Researcher: The target is a carboxylate--amine ligase from Eubacteriales, possibly just one domain of it. The site mixes acidic loops with strands bearing oily and aromatic side chains, so how does an antibody Fv handle both charge and grease?

Target: MNKYILYRNGVYEENEDDGEGREAEELVAVEYGQALDDVLEDILRDIRDDLTSMDEYAKCGADAYGPIDEDYDNAPFNFMGVVIPPAAEKNILIDYTVEVEEQ

Starting Fv, heavy chain (HC) then light chain (LC): VH: EVQLLESGGGLVQPGGSLRLSCAASGFTVRKKDMNWVRQAPGKGLEWVSSIRKRNGRTYYADSVKGRFTISRDNSKNTLYLQMNSLRAEDTAVYYCAGDLFPGIMGVWGQGTTVTVSS VL: DIQMTQSPSSLSASVGDRVTITCRSSQRIGHFLNWYQQKPGKAPKLLIFVAKDLRSGVPSRFRGSGSETDFTLTISGLQPEDSATYYCQQFQSSRYTFGGGTKVEIK

Backbone model:
Amino acid sequence: MNKYILYRNGVYEENEDDGEGREAEELVAVEYGQALDDVLEDILRDIRDDLTSMDEYAKCGADAYGPIDEDYDNAPFNFMGVVIPPAAEKNILIDYTVEVEEQ
Amino acid sequence: EVQLLESGGGLVQPGGSLRLSCAASGFTVRKKDMNWVRQAPGKGLEWVSSIRKRNGRTYYADSVKGRFTISRDNSKNTLYLQMNSLRAEDTAVYYCAGDLFPGIMGVWGQGTTVTVSS
Amino acid sequence: DIQMTQSPSSLSASVGDRVTITCRSSQRIGHFLNWYQQKPGKAPKLLIFVAKDLRSGVPSRFRGSGSETDFTLTISGLQPEDSATYYCQQFQSSRYTFGGGTKVEIK
């Protein structure tokens, strides 16, 4: 049984320097399972819920994708959140990582 | 304004070496995954190399592994590609590209041309 | 490495037409595929990321779809400025690969 810990890390805005973005990891959720595949749908939902729970994004669409680059980054696993604002505003891409602790 | 500007291309004999540079402005090289992508005359795009922001890990296409080295100088906000043991098939326009997110190349330079010929 | 096969290699169509470009991967890649547009003498430009999501500023006549091994870029109502070569690129692996490209010409 493994503990999967979801963190929100950096914000990537389209065509912008990320110098003023968030730098500290923030805990989002914890899931338990035997392997990542057992918790994958829960993690994707946790990312979407995290995105839509923030007041600044409450009226935006949200997508979640991952894990990315499975061959090398088995842990920590990289995930992506996408905030899709109404109208033709810039998309916001948000970096998430999933750490693993064996129980 | 985000800009990437490649330089260092030129004519070189087979077996020779060149170092390409990619100077960034409005864009911090240390804070993005960075790539080199090339395009031979009349051909498609070929990914060459990447460097990860977080751990500095590097990746290479098999066609260049052992001959090319990607690196960065954070104090100069510049990405490099050291190309050694050049071959005729390395003739291409070389693009520097910055990722919006790992693997999604959202910012591109205009390219620098490398010609490997006797 | 993951091989990406685009078809057709070229096509010719009229303004207003619907054109469809396909990209097939040699193995499952989830949704981790991007589409790029390249005009002659210019650098590539990201159009669509993660199979279906439009880059901001890209016209809504561009649509991406598909998953796993079969992906499609559709242009509905072709415009003169859409004359370009289009490339798919996978990023399921850190060893990125591009499709061979599809050249779109206006009649």

Modeller: All the structures and outcomes here are computed predictions, and none comes from an assay. Numbering runs sequentially along each chain. Binder residues carry HC or LC, and unprefixed residues are the target's. Each variant is compared with the parent, the best design so far.

Researcher: What comes of L to R at HC position 100, together with S to R at LC position 56?

Modeller: The variant ranks worse. In the parent, HC L100 rests against E14 and LC S56 against K90. With both arginines the model finds no reliable placement, so neither change can be blamed alone.

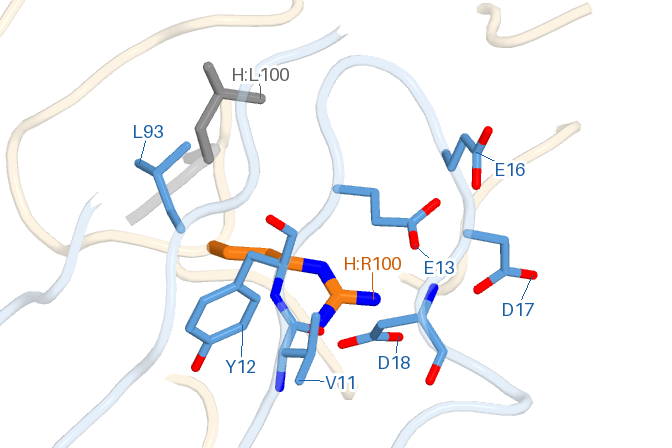
HC L to R at position 100, overlaid on the parent's pose near Y12, E16 and L93, with the old side chain gray, the new orange and target residues blue. The close-ups each come from a single predicted structure, whose polar contacts are dashed; the text goes by what most predictions agree on, which may be fewer bonds.

Researcher: And R to K at HC position 57?

Modeller: It ranks better and becomes the parent. Neither side chain, in CDR-H2, holds a lasting contact with the target. Elsewhere HC L100 gains L93 and LC R55 gains E14, so any benefit seems indirect.

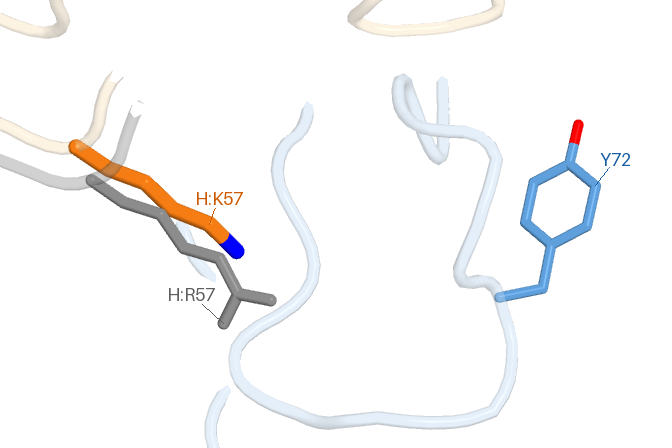
HC R to K at position 57, with target Y72.

Researcher: What about K to R at HC position 53?

Modeller: That is less likely to bind, by the model. Both residues touch and hydrogen-bond to Y12, but lysine's salt bridge to D18 is lost and arginine sits near R22. Repulsion there may help displace the binder.

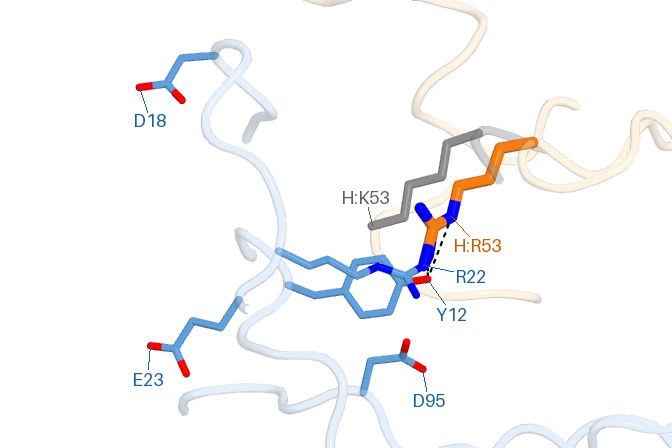
HC K to R at position 53, with Y12, D18 and R22.

Researcher: How does F to L at HC position 101 fare?

Modeller: It ranks worse. This CDR-H3 phenylalanine lies against Y12, I68, M80, L93 and D95. Leucine keeps only Y12 and L93 as the binder shifts, suggesting that it fills the patch less well in this setting.

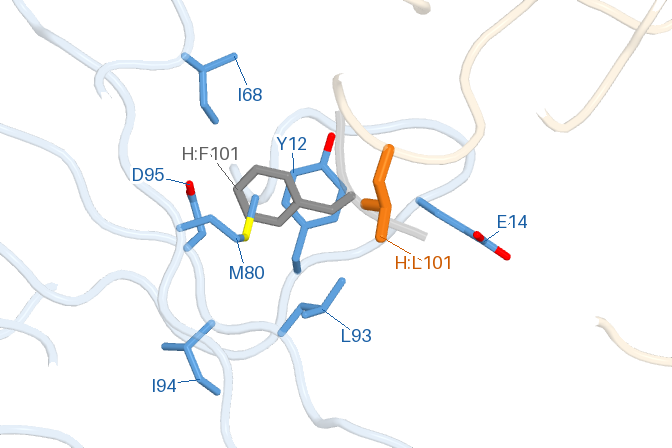
HC F to L at position 101, with Y12, I68, M80 and L93.

Researcher: And F to M at LC position 32?

Modeller: A worse ranking results. The CDR-L1 ring covers Y65, P67 and I68, whereas methionine keeps Y65 and reaches M80 but leaves the loop residues. A flat ring probably suits that surface better than a flexible chain.

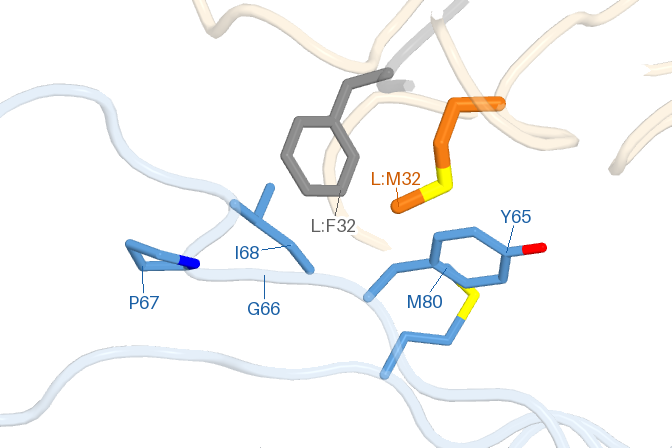
LC F to M at position 32, with Y65, P67, I68 and M80.

Researcher: What does S to D at LC position 56 do?

Modeller: By the model, it makes binding less likely. The CDR-L2 serine hydrogen-bonds to E14. Aspartate gains a salt bridge to K90, but puts a negative charge beside E14, and the binder moves. The bridge apparently fails to repay that cost.

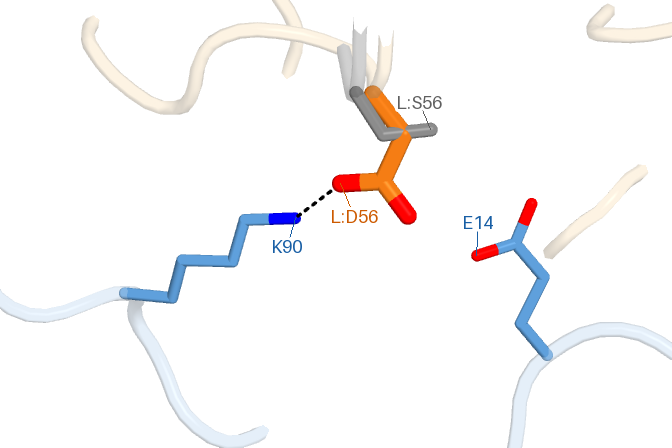
LC S to D at position 56, with the parent overlaid on the new pose near E14 and K90.

Researcher: What about F to W at LC position 49?

Modeller: That ranks far worse. This framework phenylalanine nestles against V82, N91 and L93. Tryptophan retains only L93 and the binder docks differently, plausibly because the larger ring does not fit.

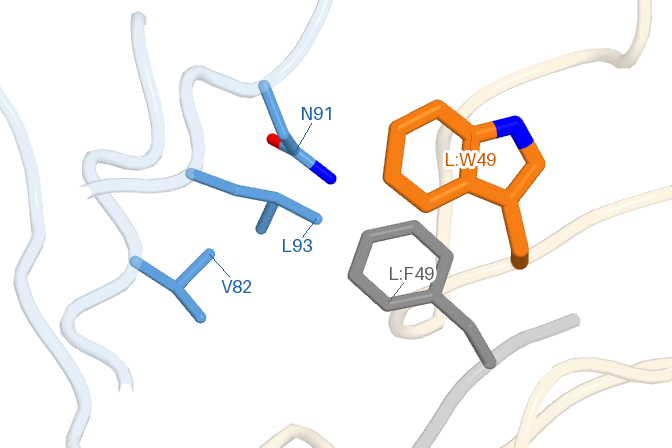
LC F to W at position 49, with V82, N91 and L93.

Researcher: And F to Y at HC position 101?

Modeller: The variant ranks worse. Tyrosine keeps L93 and meets Y65, but gives up Y12, I68, M80 and D95 as the binder slides. Its hydroxyl may be hard to accommodate in this largely oily patch.

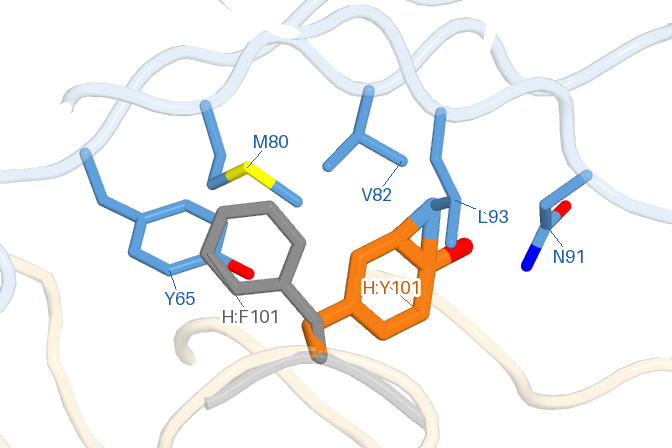
HC F to Y at position 101, with the parent overlaid on the new pose near Y65, M80 and L93.

Researcher: How about R to Q at LC position 55 with F to Y at LC position 91?

Modeller: That is far less likely to bind, by the model. In the parent, LC R55 forms a salt bridge to E14 and a hydrogen bond to N15, while LC F91 touches I68 and M80. The variant has no dependable pose, and the lost charge, the added hydroxyl or both could be responsible.

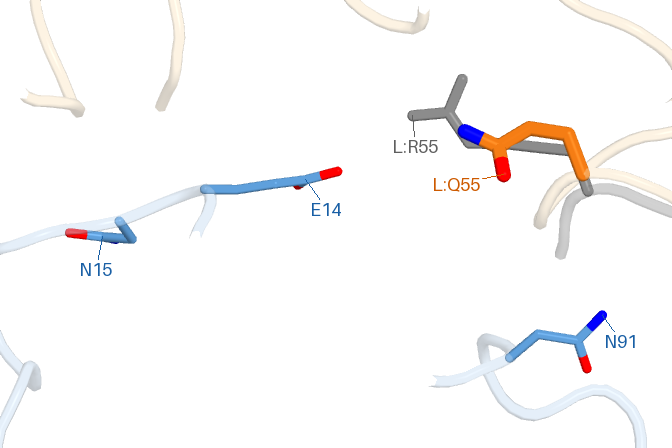
LC R to Q at position 55, with E14, N15 and N91.

Researcher: What follows from T to D at HC position 28?

Modeller: It ranks worse. The CDR-H1 threonine hydrogen-bonds to D17 through backbone and side chain. Aspartate only grazes D17, perhaps because the acids repel.

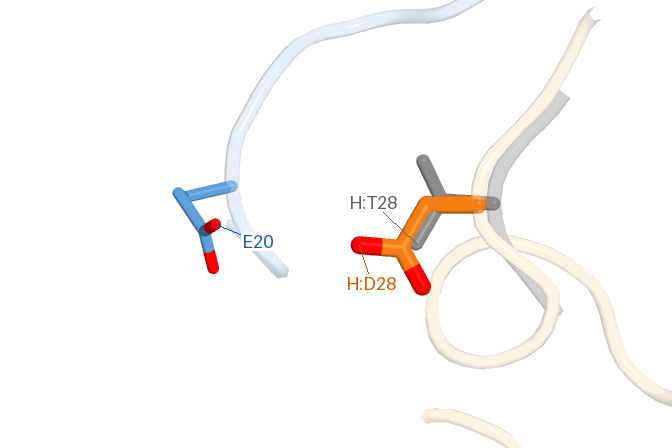
HC T to D at position 28, with the parent overlaid on the new pose near E20.

Researcher: And T to S at HC position 28?

Modeller: This also ranks worse. Serine retains a hydroxyl yet loses hold of D17, so charge cannot be the whole story here. Threonine's methyl may help orient the hydrogen bonds.

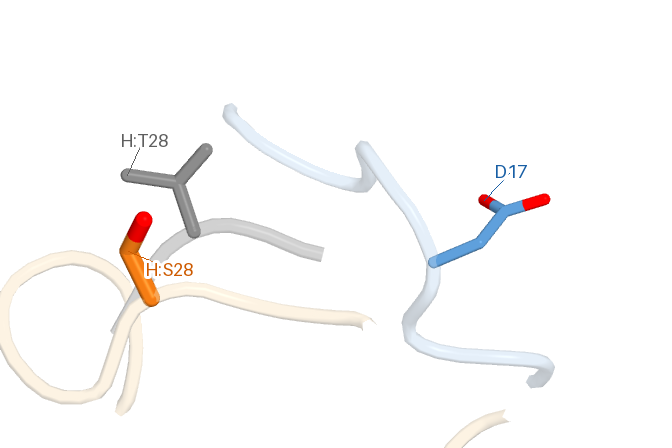
HC T to S at position 28, with D17.

Researcher: What about F to L at HC position 101 combined with D to H at LC position 53?

Modeller: The pair is more likely to bind, by the model, and both changes enter the parent. The CDR-L2 aspartate sat near the like-charged D63. Histidine lies against D63, Y65, V82 and I84 and hydrogen-bonds to Y65, while HC L101 now reaches Y12, M80, L93 and D95. Since leucine alone ranks worse, histidine probably drives the gain by replacing repulsion with packing.

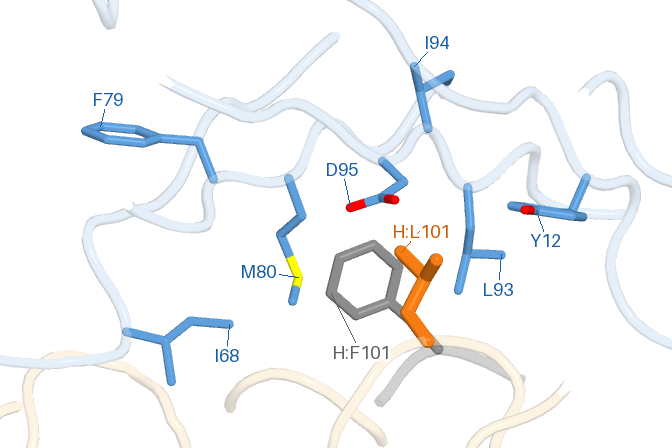
HC F to L at position 101, with Y12, M80, L93 and D95.

Researcher: And P to R at HC position 102?

Modeller: It ranks better and is carried forward. The CDR-H3 proline only brushes I68, whereas arginine forms a salt bridge with D69 and leans on N78. LC Q92 also gains a backbone hydrogen bond to D69. The gain could come from these contacts or from freeing the loop of proline.

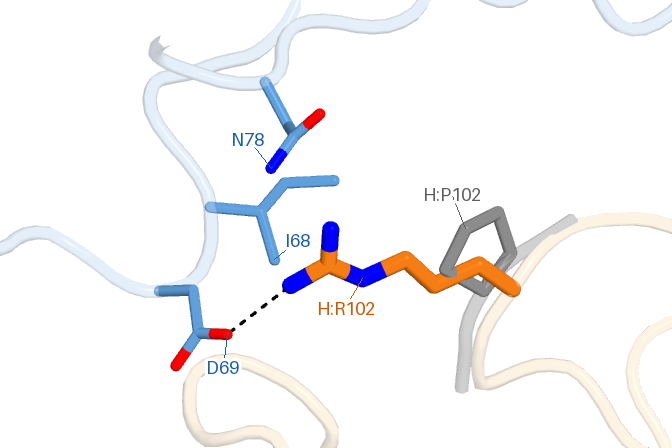
HC P to R at position 102, with I68, D69 and N78.

Researcher: How does F to T at LC position 91 fare?

Modeller: It ranks about the same, so the parent stays. The CDR-L3 ring touches M80, while threonine just skims I68, and HC R102 switches from D69 to D95. The ring seems dispensable in this parent.

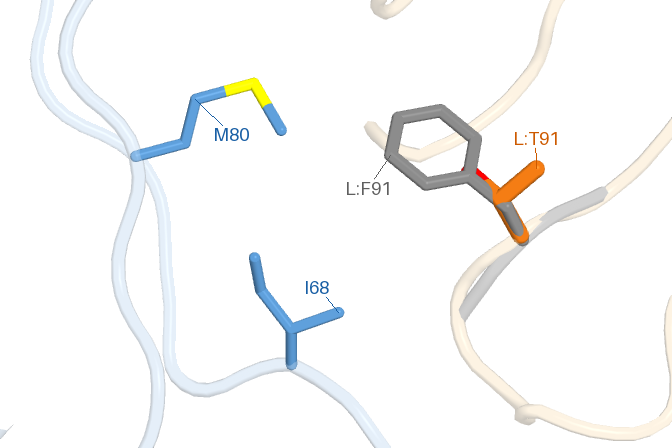
LC F to T at position 91, with I68 and M80.

Researcher: What about R to V at HC position 102?

Modeller: The ranking is essentially unchanged, and arginine stays. Valine trades D69 and N78 for contact with I68. So the salt bridge looks optional, and either side chain may simply serve the loop better than proline.

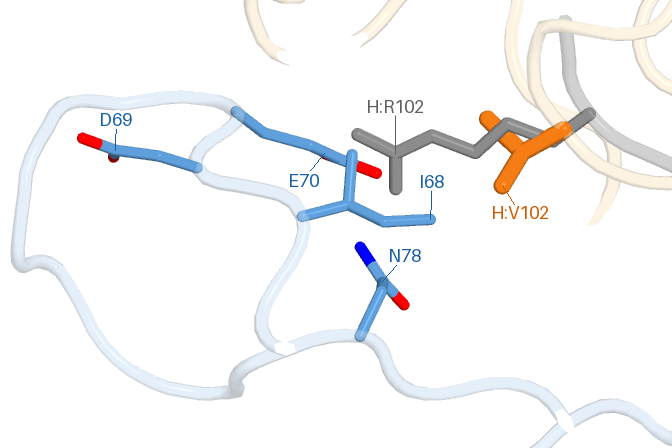
HC R to V at position 102, with I68, D69 and N78.

Researcher: And G to Y at HC position 26?

Modeller: That ranks level with the parent and is not kept. Glycine and tyrosine alike hardly reach D17, so the added ring apparently finds little to grip at this edge of CDR-H1.

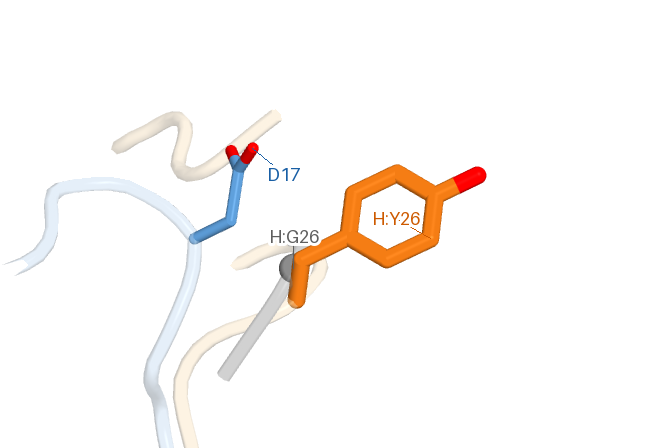
HC G to Y at position 26, with D17.

Researcher: Which design is best overall?

Modeller: The one with HC K57, HC L101, HC R102 and LC H53. It ranks far better than the start, and its predicted interface is confident.

Final Fv: VH: EVQLLESGGGLVQPGGSLRLSCAASGFTVRKKDMNWVRQAPGKGLEWVSSIRKRNGKTYYADSVKGRFTISRDNSKNTLYLQMNSLRAEDTAVYYCAGDLLRGIMGVWGQGTTVTVSS VL: DIQMTQSPSSLSASVGDRVTITCRSSQRIGHFLNWYQQKPGKAPKLLIFVAKHLRSGVPSRFRGSGSETDFTLTISGLQPEDSATYYCQQFQSSRYTFGGGTKVEIK

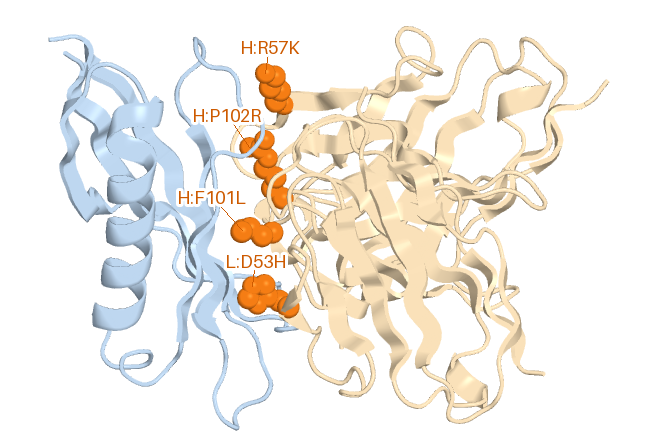
The final complex, with the target pale blue, the binder pale orange and side chains differing from the start as orange spheres.

Researcher: So what does this target want from a binder?

Modeller: The predictions favor well-fitted hydrophobic side chains over the strands and the adjoining loop: LC F49 on V82 and L93, LC F32 on Y65 through I68, and HC L101 on Y12, M80 and L93. That leucine is favored only alongside LC H53, which supplies a ring and a hydrogen bond at Y65.

Around that core they favor hydrogen-bond donors and positive charges: HC K53 at Y12, and LC R55 and LC S56 at E14, though LC R55 is never changed alone. Threonine is preferred at HC position 28, although its D17 contact is absent from the final model. HC position 102 accepts arginine or valine.

They disfavor acids facing D63, E14 or D17, tryptophan at LC position 49 and tyrosine at HC position 101. Even on this acidic target, extra arginine is not automatically predicted to help, so each charge needs a suitable partner and room to reach it.